A binder for this site had to satisfy two kinds of chemistry at once. The target's helices and nearby strands mix hydrophobic side chains, which favor burial, with charged and polar groups, which need new partners when water is displaced. The target was a DUF2470 domain-containing protein from Actinomycetota, possibly a single domain of it, and the binder was a nanobody. Every structure here was computed, and the effects on binding, however reasonable they look, are predictions rather than measurements.

Target sequence: MSNPFAPEVIEAITHHMNTDHIADTLVICQGAGGRPDAEDARMTGFDATGADFAVTAAGVESAVRIAWARPLSERAEVRPEIVRLYKSSVGE

Starting nanobody: QVQLQESGGGLVQAGGSLRLSCAASGNSYEIYNMGWYRQAPGKEREFVAAITFNGRTNYADSVKGRFTISRDNAKNTVYLQMNSLKPEDTAVYYCASALGLYWGQGTQVTVSS

Modelled complex:
Amino acid sequence: MSNPFAPEVIEAITHHMNTDHIADTLVICQGAGGRPDAEDARMTGFDATGADFAVTAAGVESAVRIAWARPLSERAEVRPEIVRLYKSSVGE
Amino acid sequence: QVQLQESGGGLVQAGGSLRLSCAASGNSYEIYNMGWYRQAPGKEREFVAAITFNGRTNYADSVKGRFTISRDNAKNTVYLQMNSLKPEDTAVYYCASALGLYWGQGTQVTVSS
């Protein structure tokens, strides 16, 4: 099953997250990602079922995967899901 | 609803300093992460600095060592101390909440040579 998102879309969104929203990406990984110990994080990609991140804790980098609430197929669906993950990570 | 109001911009000579402030109102979760962005005429907006509620910071490479972001959570205020200013730092500076969900109206910083 191929990823419904074009490589260019994946690259554009990950680049935007890693340049404009580094602090927000960290909070997502600390909360929804289950790594409250993370000191740094970046988005590495995504597909229909979730997003992938690299987190650094105590100098060690590891992979973190966070599922979307539902399968996605359109670029316009990604930002609302990222926002949802952020809000869940800072709220209760 | 989040409201963000920047202040502290102005005209300054190269090598000088300015301190920007961003007063925020709204729910704590919406202003948990805060950041500064800037836009020069004819250019895309660019990231400058961000700070988490717990005080972790990150900076664009172009400002590392010259700019410092800080916050006073009791006052819901975020600061950007800008030192060693260069003409290239001339821009409108915007305060924003996480993921660009809310933005201030901007404050002009002009650095003359």

Residues are numbered sequentially along each chain, without an antibody numbering scheme. At the start, the binder's L99 in CDR3 nestled among target M17, H21, D24, I82, V83 and Y86, while its backbone hydrogen-bonded to D24 and R79. Framework Y37 and F47 met target D20. Each variant was made from the best design so far, called the template, and compared with it. Mutations always refer to the binder.

The first variant was N33→S in CDR1. The asparagine had hydrogen-bonded to target D24 and the backbone of A23, and through its own backbone to Y86. The modelled interaction was essentially unchanged, and the template kept N33. Serine gave up the bond to A23 but held the others and added one to Y86, so the exchange probably balanced out.

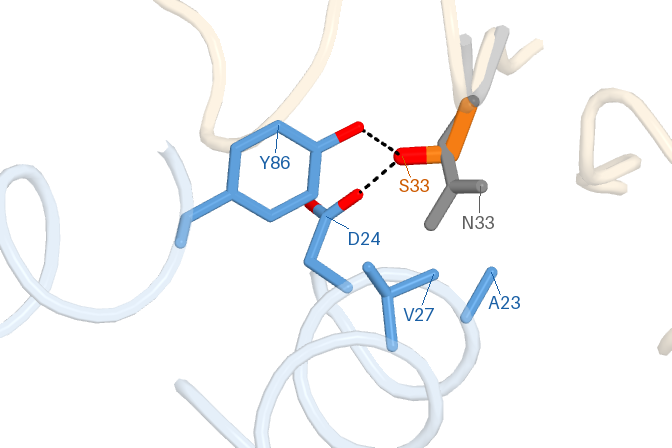
N33→S beside target A23, D24, V27 and Y86, with the old side chain in gray, the new one in orange and target residues in blue. The close-ups each come from a single predicted structure, whose polar contacts are dashed; some don't hold up in repeat predictions, and the text doesn't count them.

Also in CDR1, Y29→W replaced a tyrosine that rested against target V90. This variant was expected to be a stronger binder and became the template. Tryptophan lay along target V83, Y86 and K87, where its broader ring system probably covered more of the helix's nonpolar surface.

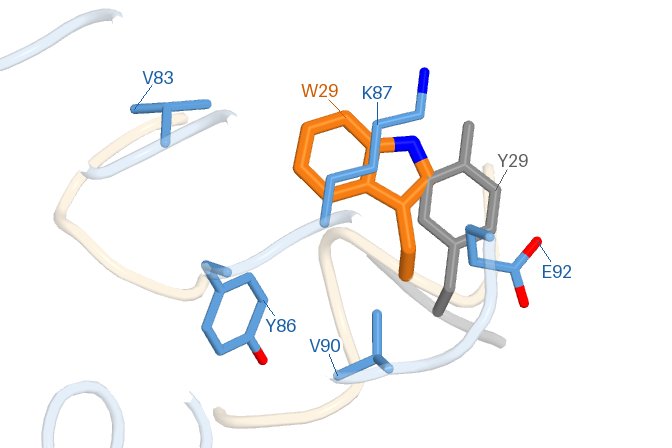
Y29→W with target V83, Y86, K87, V90 and E92.

W29→F then put a smaller, purely hydrocarbon ring in place of that tryptophan. The result was a predicted loss, so W29 stayed. Phenylalanine found no lasting partner. The binder's I31 picked up target Y86, V90 and E92, but Y32 lost target V90 and R56 lost target L26. Aromatic character alone was apparently insufficient at this position.

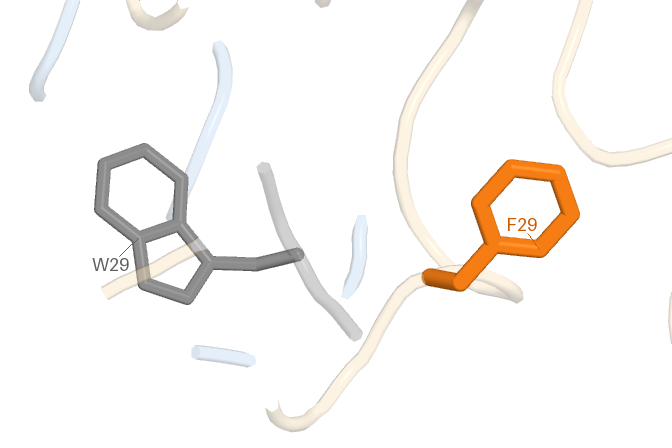
W29→F, with the earlier binder overlaid on the new pose and no target residue near enough to draw.

In CDR2, N54→R was paired with R56→A. N54 had no regular partner, whereas R56 touched target L26 and E39 and hydrogen-bonded to the E39 backbone. The modelled interaction got stronger, and both mutations entered the template. R54 only grazed target Q30 and P36, and A56 made no lasting contact. These contacts did not explain the gain, and neither mutation could be credited alone.

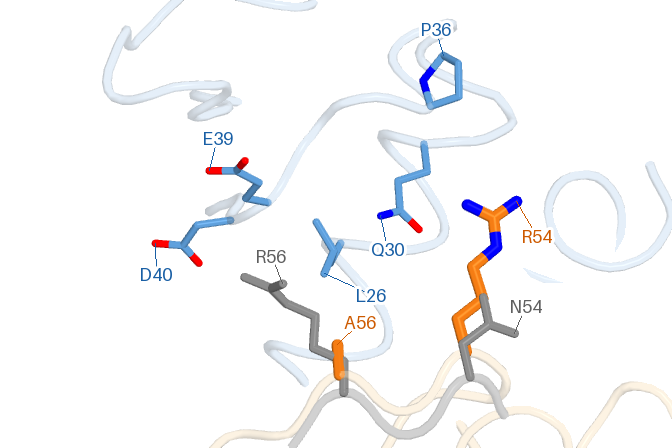
N54→R and R56→A near target L26, Q30, P36, E39 and D40.

The next variant combined Y32→R in CDR1 with T52→L in CDR2. Y32 had leaned on target V90, and T52 had brushed A23 and V27. A large loss was predicted, and the pair was dropped. The binder could no longer be placed reliably. A charge beside a hydrophobic patch, or extra bulk at position 52, might have been responsible.

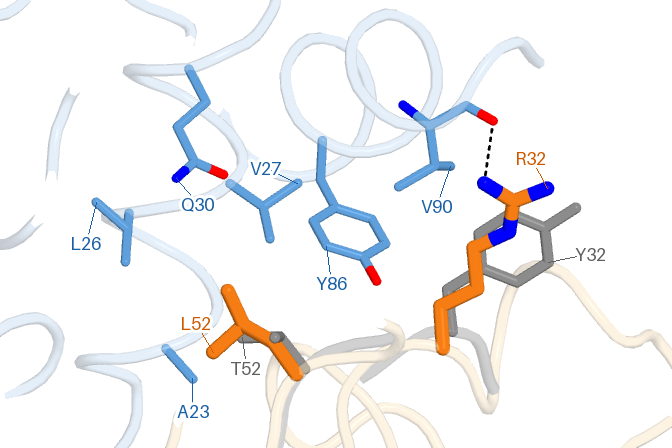
Y32→R and T52→L among target A23, L26, V27, Q30, Y86 and V90.

W29→F returned on the template carrying R54 and A56, again removing the indole from target V83, Y86 and K87. This time the variant was expected to be a much weaker binder, and it was set aside. Phenylalanine once more failed to engage the target. Seeing this in two backgrounds supported the inference that tryptophan's larger surface mattered.

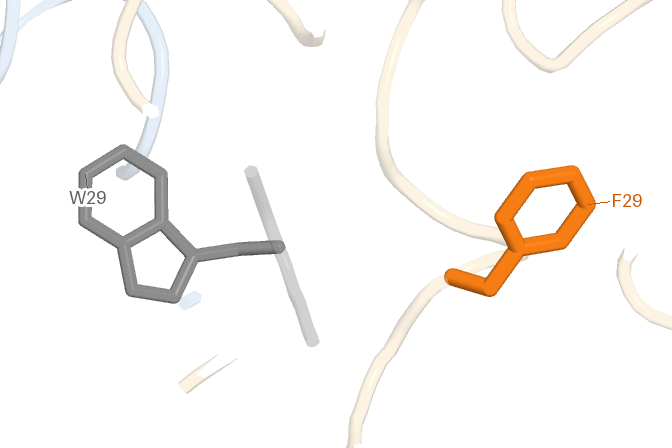
W29→F in this background, with the earlier binder overlaid on the new pose and no target residue in drawing range.

T52→V came with L101→P in CDR3. The threonine had lightly touched target A23 and V27, and the leucine had sat against V83. The modelled interaction got much weaker, so neither was kept. No dependable pose emerged. Valine resembles threonine but lacks its hydroxyl, while proline restricts the backbone and removes an amide hydrogen; either could have disturbed a binding loop.

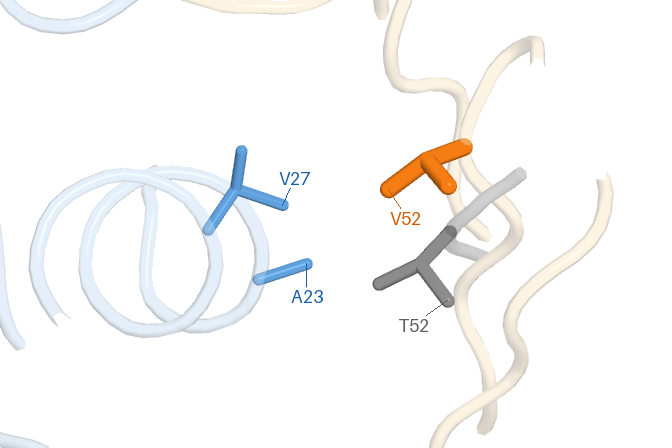
T52→V next to target A23 and V27.

One variant carried Y32→F, N33→D, R54→W and L99→N. Y32 had contacted target V90, N33 had bonded to A23, D24 and Y86, R54 had skimmed Q30 and P36, and L99 had filled the space between the helices. The predicted loss was large, and the template stood. With the pose uncertain, the causes could only be guessed: asparagine suits a largely hydrophobic pocket poorly, and D33 could repel target D24.

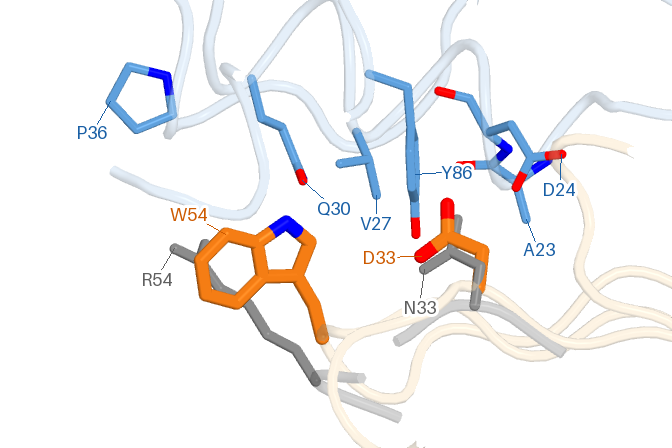
R54→W and N33→D, overlaid on the earlier design's pose, with target A23, D24, V27, Q30, P36 and Y86.

W29→Y, E30→G, F53→G and L101→E were tried together. W29 had covered target V83, Y86 and K87, and L101 had met V83, while the binder's E30 and F53 had no regular partners. The variant was expected to be a weaker binder and was discarded. Y29 moved to target K87, V90 and E92, and the binder's S28 bonded to E92. The glycines stayed unengaged, and E101 only skirted target R79 and V83. Reduced hydrophobic cover of V83 or looser loops may have contributed.

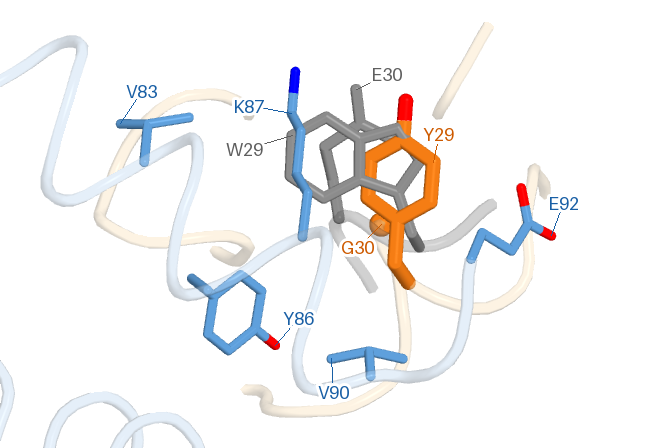
W29→Y and E30→G with target V83, Y86, K87, V90 and E92.

N58→Y in CDR2 enlarged a residue that had touched only target I22. A gain was predicted, and Y58 joined the template. The tyrosine spread across target I22, A23 and L26 and hydrogen-bonded to D40, while the binder's F47 gained contact with T19. A ring tipped with a hydroxyl seemed well matched to a hydrophobic patch edged by a carboxylate.

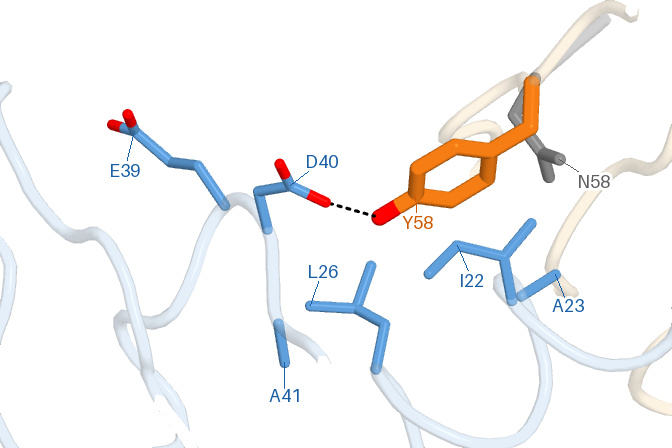
N58→Y with target I22, A23, L26, E39, D40 and A41.

R54→H shortened a side chain that, in this template, hydrogen-bonded to the backbone of target P36. The modelled interaction got weaker, and arginine was retained. Histidine made no persistent contact, and the binder's T52 lost target V27. Arginine's long reach was probably needed to donate a bond to that loop.

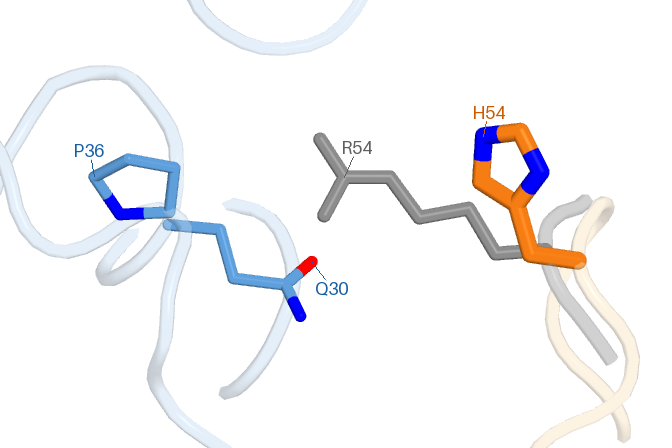
R54→H near target Q30 and P36.

Another variant spanned all the CDRs with S28→T, A56→Y, A98→G and G100→D. S28 had been unengaged, A56 had brushed target L26, A98 had rested on Y86, and G100 had grazed H21 and R79. It was expected to be a stronger binder, and the whole set was carried forward.

Y56 now lay against target L26 and E39, and D100 against H21. T28 remained free, and G98 made only slight contact with target D24 and Y86. The binder's L101 gained target Y86, while W29 shifted from V83, Y86 and K87 to V90 and E92. Added cover of L26 and rearranged packing around Y86 were plausible contributors, but no mutation was isolated.

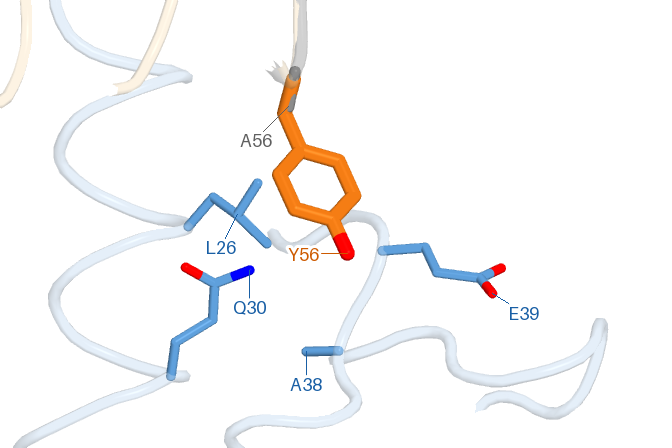
A56→Y with target L26, Q30, A38 and E39.

R54→Y and Y58→L altered the residues that bonded to the target's P36 backbone and D40, the latter residue also covering I22, A23 and L26. The outcome was a large predicted loss, and both were rejected. Y54 found no partner, and L58 kept only target I22 and A23. The binder's T52 lost target V27, although D100 gained a bond to H21. CDR2 had probably surrendered too much of its hold.

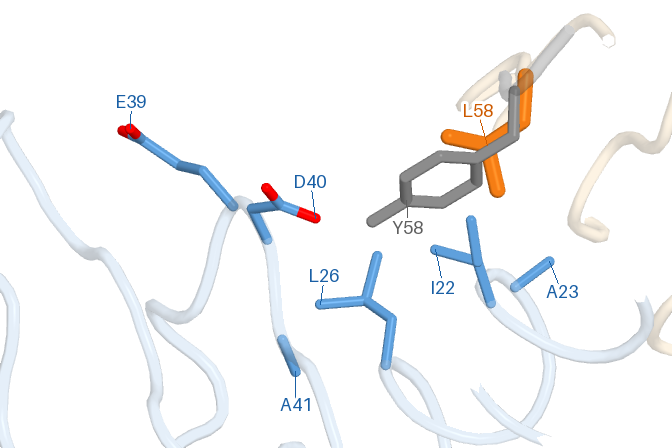
Y58→L with target I22, A23, L26, E39, D40 and A41.

Y32→M, N33→D, Y56→E and Y58→T came next. Y32 had touched target V27 and V90, N33 had bonded to A23, D24 and Y86, Y56 had met L26 and E39, and Y58 had spanned I22, A23, L26 and D40. This variant was expected to be a far weaker binder and went no further. Its placement was unreliable. Losing the aromatic rings may have hurt, as may introducing acids near target D24 and E39.

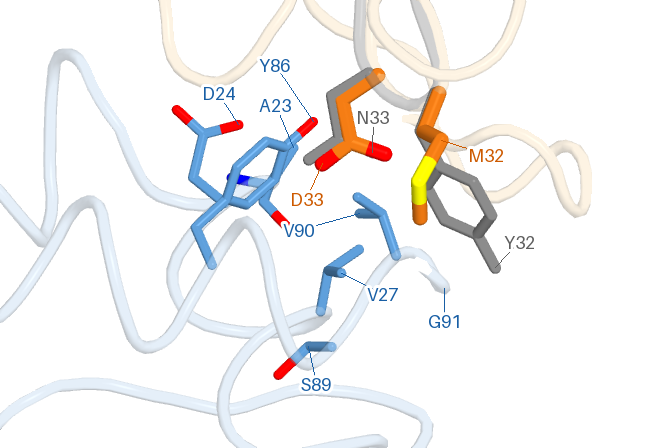
N33→D and Y32→M, overlaid on the earlier design's pose, near target A23, D24, V27, Y86 and V90.

W29→K, N33→W, Y56→K and Y58→M changed several of the same positions. W29 had lain against target V90, G91 and E92, N33 between A23, D24 and Y86, and the tyrosines around L26. The modelled interaction became far weaker, leaving the template as it was. Again there was no trustworthy pose. Tryptophan may have crowded position 33, and flexible chains may have replaced the rings poorly, even with lysines near target acids.

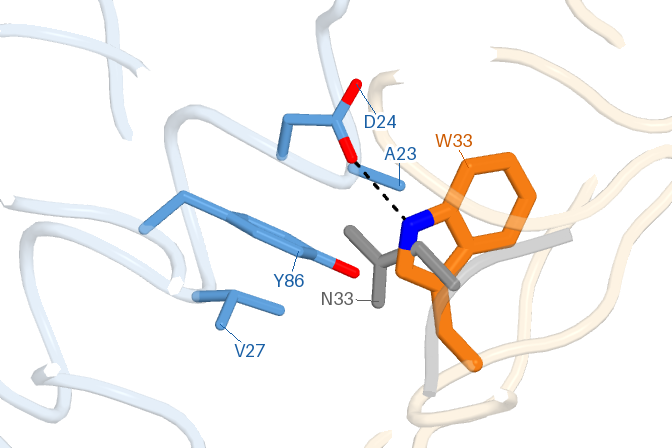
N33→W among target A23, D24, V27 and Y86.

T52→D, on its own, changed a residue in contact with target V27. A large loss was predicted, so threonine remained. Aspartate did not engage the target, and its binder neighbors let go too: R54 lost target P36, and Y56 lost L26 and E39. A charge beside valine was probably unfavorable and seemed to unsettle the surrounding loop.

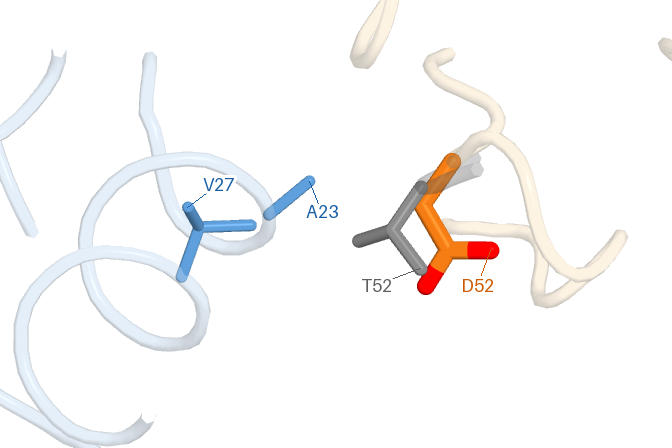
T52→D beside target A23 and V27.

Y58→W offered a larger ring to target I22, A23 and L26, replacing the tyrosine that also bonded to D40. The variant was expected to be a weaker binder, and Y58 was kept. Tryptophan touched the same residues and still bonded to D40, so the contacts did not account for the loss. A less favorable geometry was one possibility.

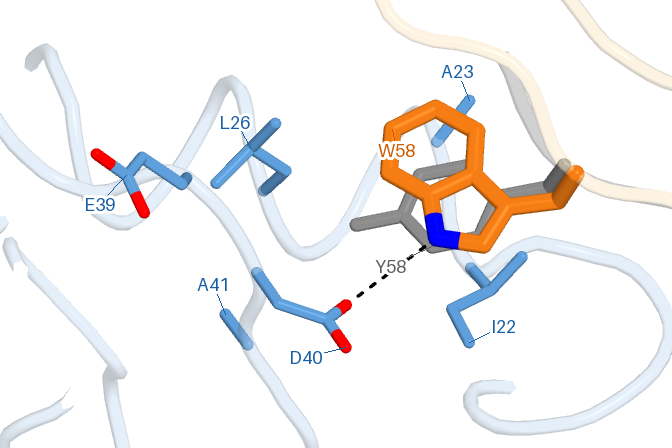
Y58→W with target I22, A23, L26, E39, D40 and A41.

W29→Y and Y32→W were combined with G98→D and L101→V. W29 had contacted target V90, G91 and E92, Y32 had contacted V27 and V90, G98 had skimmed D24 and Y86, and L101 had covered V83 and Y86. The modelled interaction got much weaker, and none was adopted.

W32 preserved the old contacts, but Y29 and V101 disengaged. D98 touched and hydrogen-bonded to target Y86, yet sat close to the equally negative D24. Repulsion and lost hydrophobic cover likely outweighed that bond and the new contacts of T52 with target A23 and D100 with target H21.

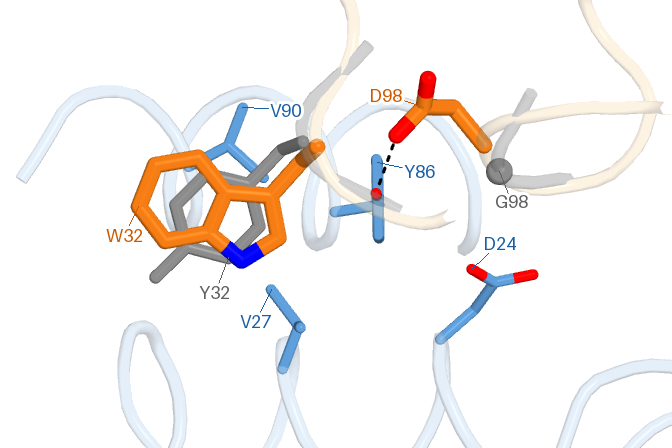
Y32→W and G98→D with target D24, V27, Y86 and V90.

T52→R placed a long, positive side chain where threonine had met target V27. The predicted loss was large, and the mutation was not kept. Arginine hydrogen-bonded to target Q30, and the binder's D100 to H21, but R54 and Y56 lost the same partners as with aspartate. Since opposite charges had similar effects, a compact, neutral residue probably helped seat CDR2.

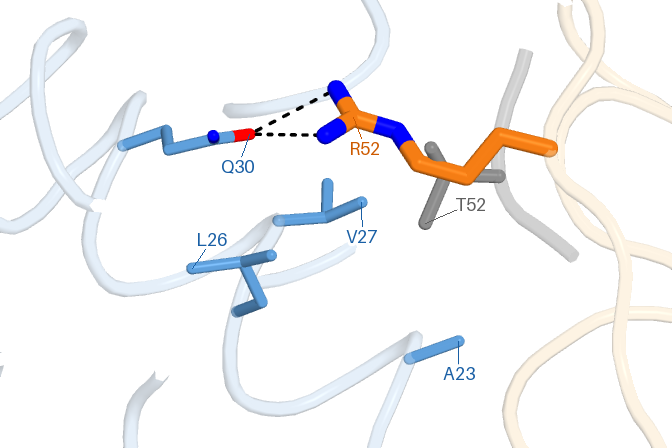
T52→R near target A23, L26, V27 and Q30.

The best design overall carried S28→T, Y29→W, N54→R, R56→Y, N58→Y, A98→G and G100→D. It had a confidently modelled interface and was expected to be a much stronger binder than the starting nanobody.

Final nanobody: QVQLQESGGGLVQAGGSLRLSCAASGNTWEIYNMGWYRQAPGKEREFVAAITFRGYTYYADSVKGRFTISRDNAKNTVYLQMNSLKPEDTAVYYCASGLDLYWGQGTQVTVSS

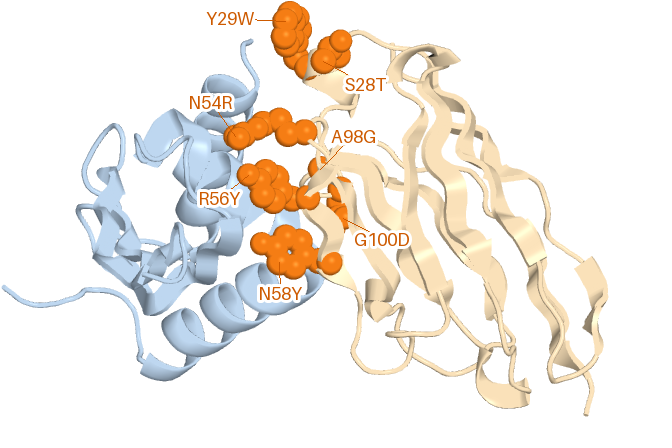
The final complex, with the target in pale blue, the binder in pale orange and side chains that differ from the start as orange spheres.

The predictions favored a hydrophobic center, with the binder's L99 between the helices and L101 against target V83 and Y86, although neither was mutated alone. Framework Y37 and F47 met target D20 but went untested. In CDR1, the preference was for tryptophan at 29 and a small, neutral hydrogen-bonding residue at 33, either asparagine or serine, with aromatic Y32 retained against target V27 and V90.

In CDR2, the predictions favored threonine at 52 beside target V27, arginine at 54 reaching the P36 backbone, and tyrosine at 58 linking the I22, A23 and L26 patch to D40. Tyrosine at 56, over target L26 and E39, was supported only as part of a group. The clearest things to avoid were phenylalanine at 29, either charge at 52, histidine at 54 and tryptophan at 58. On the less direct evidence of combined mutations, the predictions also disfavored acids at 33 or 98, close to target D24, and polar or shorter replacements for the CDR3 leucines.